Designing a helical binder for an actinomycete helix-turn-helix regulator

The site on this target, a helix-turn-helix transcriptional regulator from Actinomycetes, posed a problem of mixed chemistry. Arginines crowded its surface, with glutamates, a short loop and a few hydrophobic side chains among them. Charged and polar groups give up water when a protein covers them, so a binder had to offer them new partners while also fitting the nonpolar patches.

Target sequence: MVIFRRLLGEVLRAQRIRQGRTLRQVSADARVSLGYISEIERGQKEASSELLAALCAALDVPLSEILSEVSDAVALEEAALAMQLEDVTLDTTAMEQPLPDAGPRSGDVVASAA

Starting binder, 67 residues: PTKKEQIEKLIKLGEGFIEEGLELILQALARGELSEEEKLEHIEDIIDYTLEDVRWVLNKIKEVINA

Computed backbone of the complex, before any changes:
């Protein structure tokens, strides 16, 4: 399932970043190339059971916690799809980056972008 | 930790993300089994991935300043 591969990668990436860790640091602990970890995080490759176990060990996070986060993310995607089937087909918020600042440009132009 | 210490750690993390992104691009360019079109697709994906990480860092710095 393409959705699962993408969401698993996003969950693993979020865990790594929350811990303030680079790909290089996780690569050393998991004994996996940083390119391969990057491909997993970007949803470009499937993680084998053994690779997933190595990544969880390197991140010091139980596999059960990772799977729980993926399950929650999948549930949100499934609910969103169900809502599309009941309502208007498209509600596209184009090109949204990680959360924008709190308001229209008030004060300095740089204040919201810094 | 102080706000300054938090921001300094975030800057170092962002520098690391940029260096790794550049390393991944060089690795994609060096892959002889990929066509030029495949290399471009990988490089574009790596750029987007790296910029998302950098934006995350900048937003965290903003949060620390405003905390």
């Amino acid at each position: 399932m393409v959705i699962f591969r993408r969401l698993l990668g996003e969950v693993l990436r979020a865990q790594r970043i929350r811990q303030g860790r680079t790909l290089r640091q996780v690569s050393a602990d998991a004994r996996v190339s940083l390119g391969y970890i990057s491909e997993i995080e970007r949803g470009q490759k499937e993680a084998s059971s053994e690779l997933l176990a190595a990544l969880c060990a390197a991140l010091d996070v139980p596999l059960s916690e990772i799977l729980s986060e993926v399950s929650d993310a999948v549930a949100l995607e499934e609910a969103a799809l169900a809502m599309q089937l009941e309502d208007v087909t498209l509600d596209t918020t184009a090109m949204e980056q990680p959360l924008p600042d709190a308001g229209p440009r008030s004060g300095d132009v740089v204040a919201s972008a810094a | 930790p102080t706000k300054k210490e938090q921001i300094e750690k975030l800057i170092k993390l962002g520098e690391g993300f940029i260096e790794e992104g550049l390393e991944l691009i060089l690795q994609a360019l060096a892959r002889g089994e990929l066509s030029e079109e495949e290399k471009l697709e990988h490089i574009e994906d790596i750029i987007d991935y790296t910029l998302e990480d950098v934006r995350w860092v900048l937003n965290k710095i903003k949060e620390v300043i405003n905390a």

All structures and binding effects described here came from computation, and none was measured.

The binder faced the site with two helices. On the first, L13 lay against target G20, E20 met target T22, L23, R24 and L34, and L24 rested on target L34 and S38. R31, in the connecting loop, paired with target E39. On the second helix, D45, E52 and D53 formed salt bridges with target arginines, Y49 lay among target R13, L23, S38 and R42, and W56 covered target I17. Each new design was made from, and compared with, the best so far, called the working design.

1. The first design carried F17→D + E23→D, both in helix 1. F17 had grazed target R16, I17, R21 and T22, while E23 had formed a salt bridge with target R24 and leaned on target L34. Against the target, the variant was predicted to perform far worse than the starting binder. No reliable pose emerged, and the pair was dropped. Losing an aromatic ring, shortening an acid's reach or adding aspartates, which form helices poorly, could each have contributed.

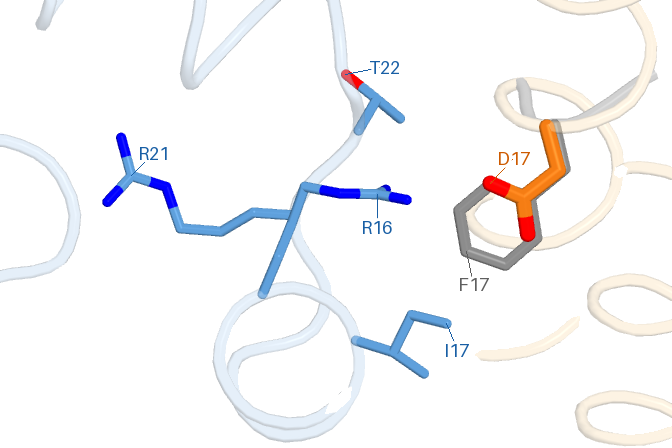
Binder F17→D overlaid on the earlier pose near target R16, I17, R21 and T22, with the old side chain in gray, the new one in orange and target residues in blue. Dashes in these pictures mark polar contacts in a single prediction; a bond that most other predictions lack is treated as absent in the text.

2. Next came K62→Q in helix 2, where the lysine had made no lasting contact with the target. The predicted affinity was neither appreciably raised nor lowered. Glutamine found no steady partner either, suggesting that the charge here mattered little to the interface. K62 stayed.

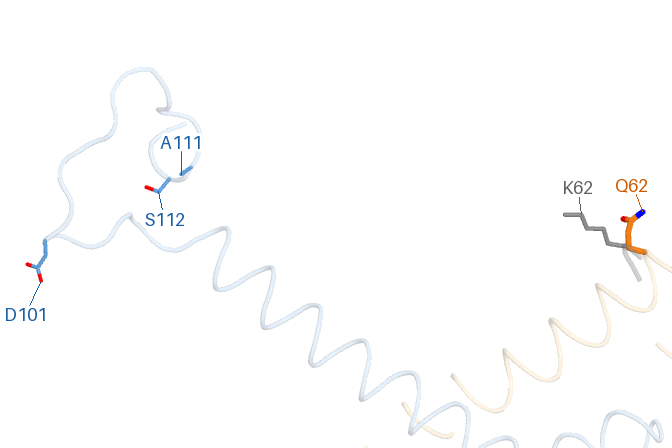
Binder K62→Q, shown with target D101, A111 and S112.

3. H42→E + W56→Y altered two positions along helix 2. H42 had only brushed target E39, and W56 had rested on target I17. For this variant, the predicted affinity improved, and it became the working design. E42 formed a salt bridge with target R42, although it also sat near the like charge of target E39, and Y56 kept the contact with target I17. The new ion pair was a plausible source of the gain, but neither substitution was tested alone.

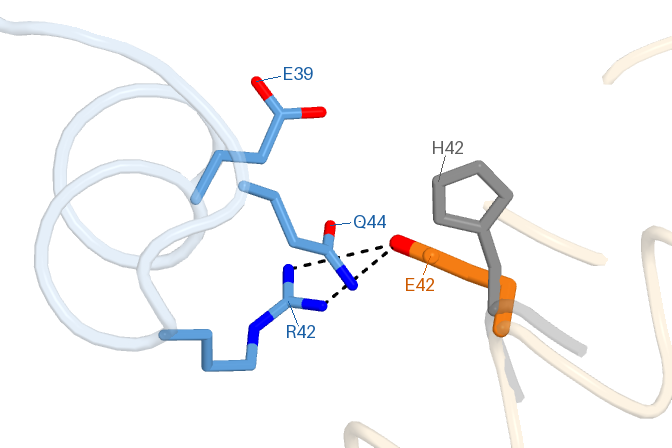
Binder H42→E, shown with target E39, R42 and Q44.

4. E20→Y + Y56→A changed both helices. E20 had hydrogen-bonded to target T22 and the backbone of target L23 and R24, lying against these residues and target L34. Y56 had covered target I17. As a result of the pair, much of the predicted affinity was lost. The variant had no dependable pose and was set aside. It had given up both a carboxylate and an aromatic contact, and their shares of the loss could not be separated.

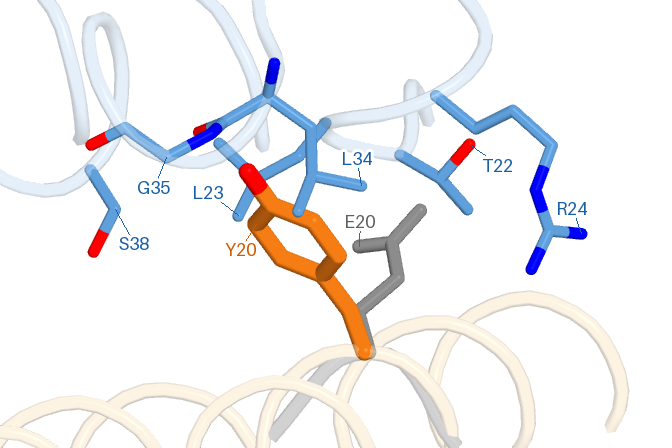
Binder E20→Y overlaid on the earlier pose, with target T22, L23, R24, L34, G35 and S38.

5. P1→S replaced the N-terminal residue, which had no steady contact with the target. The variant was predicted to perform better than the working design and took its place. Serine made no steady contact either, so the interface offered no explanation for the gain.

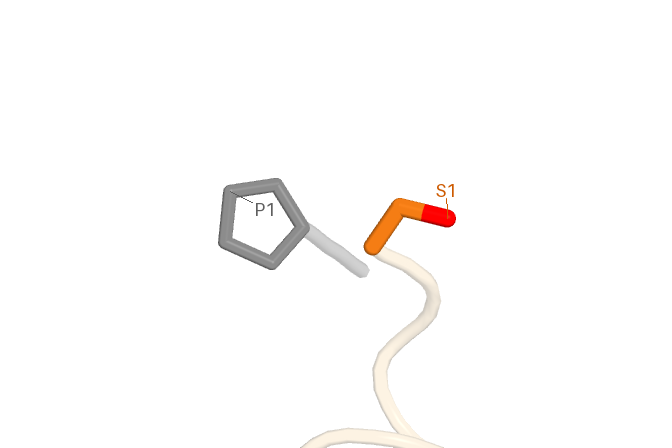
Binder P1→S, with no target residue close enough to be drawn.

6. E20→M exchanged the glutamate that bonded to target T22 and the backbone of target L23 and R24 for an uncharged side chain of similar length. The computed affinity was sharply lowered. No convincing pose was found, and E20 was retained. Target L23 and R24 begin a helix, where backbone NH groups lack partners within the helix and welcome a negatively charged acceptor. Methionine could supply bulk but hardly those hydrogen bonds, which probably explained the loss.

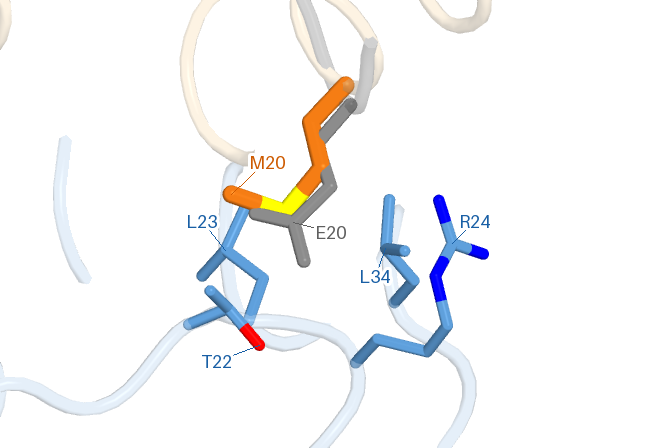
Binder E20→M overlaid on the earlier pose, with target T22, L23, R24 and L34.

7. F17→V + E20→R changed neighbouring turns of helix 1. In the working design F17 lay against target T22, beside the backbone hydrogen bonds made by E20. The predicted affinity declined steeply, no trustworthy pose remained, and neither substitution was kept. Arginine would have brought a positive hydrogen-bond donor up to backbone donors and target R24, a likely mismatch. The smaller, β-branched valine may have added to the cost.

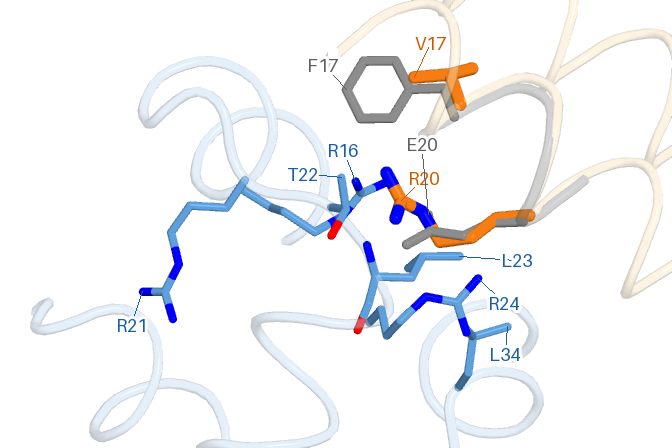
Binder F17→V + E20→R overlaid on the earlier pose, with target R16, R21, T22, L23, R24 and L34.

8. F17→L + D45→S replaced the ring on target T22 and, in helix 2, an aspartate that had formed a salt bridge with target R42 and a hydrogen bond with target Q44. Predicted affinity was lost as a result, and the working design stood. L17 still touched target T22, while S45 made only a hydrogen bond to target R42. Binder Y49 also lost its hydrogen bond to target R16 and its contacts with target L23 and S38. The pair seemed to have loosened the interface beyond the substituted positions.

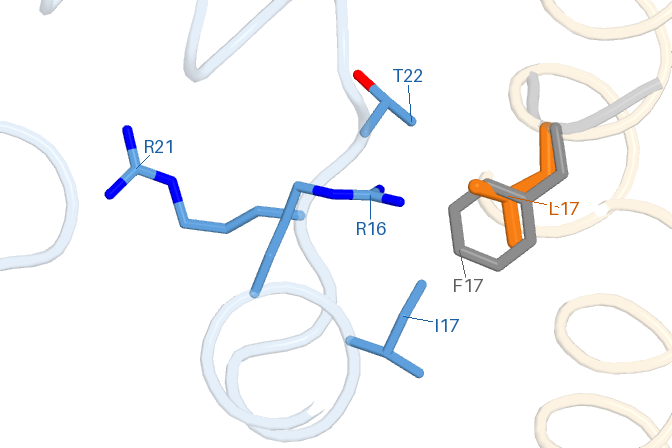
Binder F17→L, shown with target R16, I17, R21 and T22.

9. L13→A shortened the helix 1 residue that had lain against G20 in the target's loop. The variant was predicted to perform far worse than the working design. It yielded no reliable pose, and L13 stayed. Glycine has no side chain, so a partner must reach in to cover its backbone. Leucine could do that, whereas alanine was presumably too short.

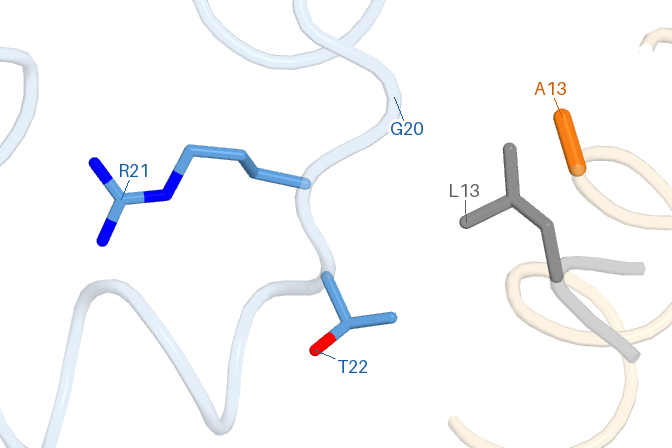
Binder L13→A, shown with target G20, R21 and T22.

10. D45→T substituted a neutral hydroxyl side chain for the acid that engaged target R42 and Q44. The predicted affinity was lowered, so D45 was kept. Threonine rested against target R42 but made neither the salt bridge nor the hydrogen bond to target Q44. Together with the serine in design 8, this suggested that a hydroxyl was a poor stand-in for a carboxylate here.

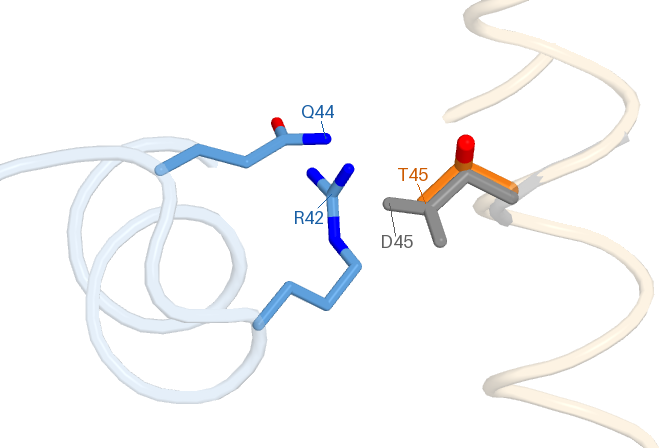
Binder D45→T, shown with target R42 and Q44.

11. R31→H changed the loop residue that had formed a salt bridge with target E39. For this variant the modelled affinity declined, and R31 remained. Histidine made no steady contact, and binder L24 also lost touch with target L34. Being shorter and mostly uncharged, histidine probably could not hold this end of the binder against the target.

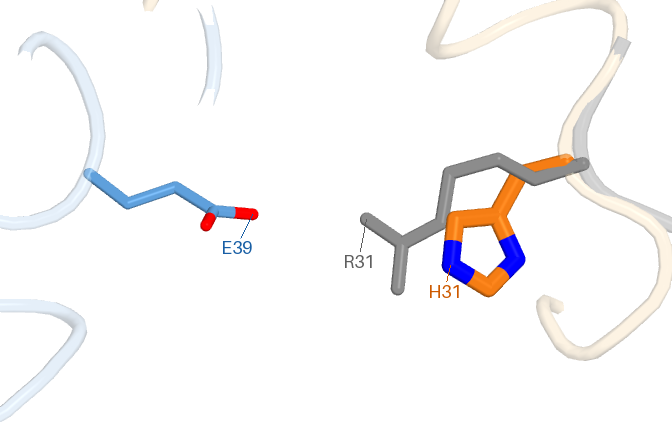
Binder R31→H, shown with target E39.

12. F17→L was then made alone, replacing the ring that lay against target T22. Predicted affinity was lost, and F17 was retained. Leucine merely skimmed target R16, and binder Y49 lost its contact with target S38. Hydrophobicity alone appeared insufficient, perhaps because a broad ring filled this space better. The leucine could therefore have accounted for some of the decline in design 8.

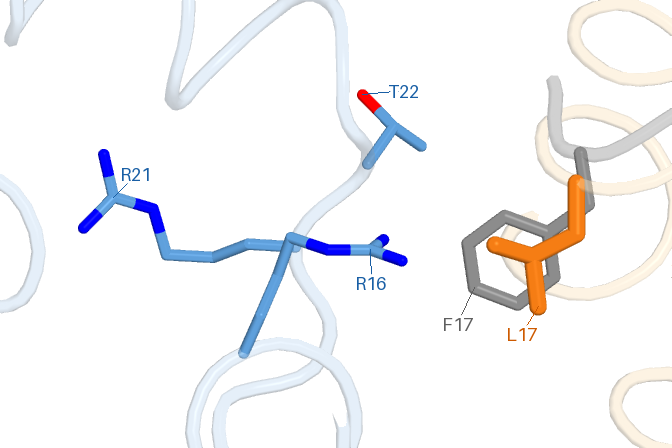
Binder F17→L, shown with target R16, R21 and T22.

13. D53→Y replaced a helix 2 aspartate that had formed salt bridges with target R13 and R16 and touched target I17. The variant was predicted to perform far worse than the working design. With no credible pose, it was discarded. Tyrosine most likely left the arginines without their countercharge while crowding a space suited to a small acid.

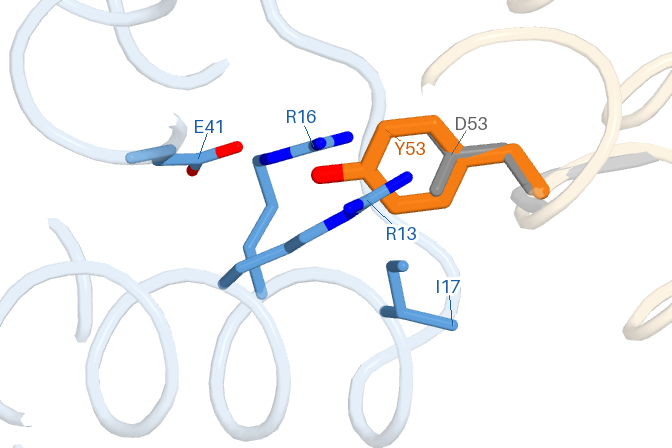
Binder D53→Y overlaid on the earlier pose, with target R13, R16, I17 and E41.

14. E20→D shortened by one methylene the acid that bonded to target T22 and the backbone of target L23 and R24. The predicted affinity was raised, and this became the working design. D20 kept the backbone hydrogen bonds and the contact with target L23, but gave up target T22, L34 and the packing against target R24. The backbone bonds thus seemed to be what counted, consistent with the poor predictions for designs carrying tyrosine, methionine or arginine here. A shorter, less flexible acid may have made them at a lower entropic cost.

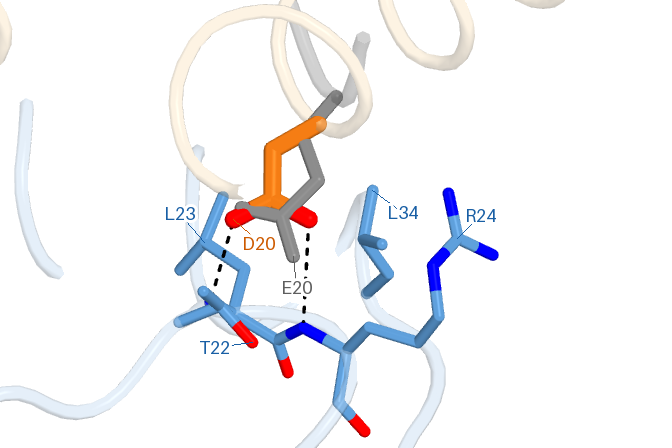
Binder E20→D, shown with target T22, L23, R24 and L34.

15. F17→Y + K39→I added a hydroxyl to the ring on target T22 and replaced a helix 2 lysine that had no steady target contact. The predicted affinity held roughly steady, and the pair was not adopted. Y17 lay against target I17 and T22 and hydrogen-bonded to the backbone of target R21, while I39 found no partner. Elsewhere, binder E23 gained contact with target L34, but binder L13 lost target R21 and binder Y49 no longer packed against target E41. These gains and losses may have cancelled.

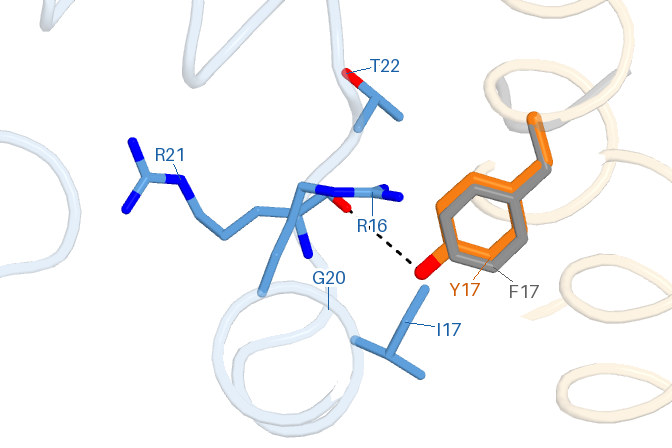
Binder F17→Y, shown with target R16, I17, G20, R21 and T22.

16. E19→Q removed the charge from a helix 1 residue at the fringe of target R24. Predicted affinity was neither noticeably gained nor lost, and E19 stayed. Glutamine made the same glancing contact, suggesting that an acid near an arginine added little unless the two actually paired.

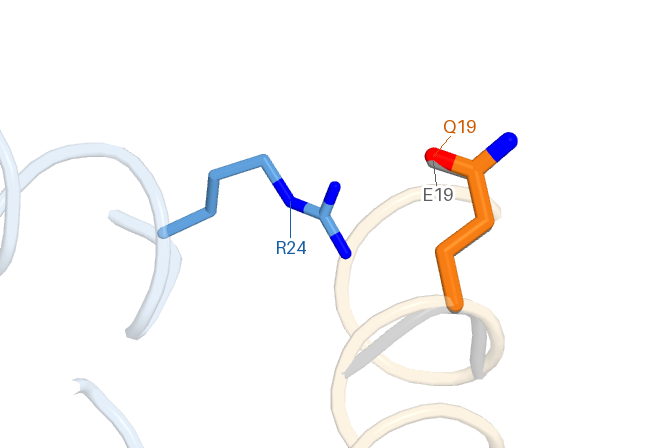
Binder E19→Q, shown with target R24.

The best binder overall was design 14, which carried P1→S + E20→D + H42→E + W56→Y. It was predicted to bind far better than the starting binder, with a confidently modelled interface.

Final sequence: STKKEQIEKLIKLGEGFIEDGLELILQALARGELSEEEKLEEIEDIIDYTLEDVRYVLNKIKEVINA

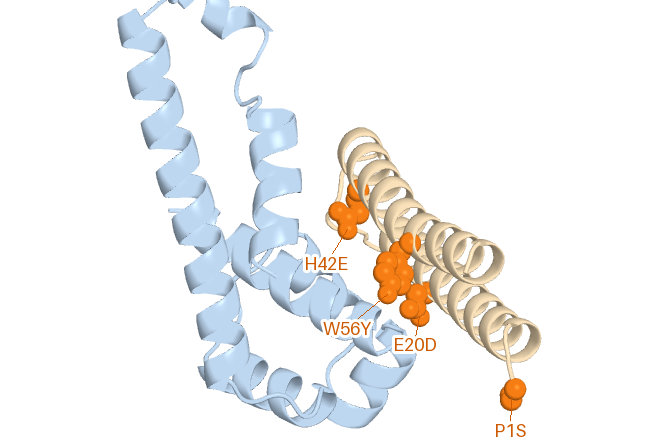
The final complex, with the target in pale blue, the binder in pale orange and the side chains that differ from the start as orange spheres.

For this target, the predictions favored acids placed against specific partners. Binder position 20 called for a carboxylate, preferably aspartate, at the backbone of target L23 and R24, and position 53 for an acid between target R13 and R16. Aspartate was also preferred at 45, although in the final model it kept only its bond to target Q44, with binder E42 pairing with target R42. Arginine at 31 supplied the opposite charge for target E39.

Around these polar contacts, the predictions favored leucine at 13 over the target's loop and an aromatic ring at 17 against target T22. An aromatic residue at 56 covered target I17 in every working design, though that position was never varied alone. Binder L24, Y49 and E52 also belonged to the interface, Y49 extensively, but were never substituted. The changes to avoid were neutral or positive residues at 20, a bulky neutral ring at 53, hydroxyl side chains at 45, histidine at 31, and smaller side chains at 13 and 17.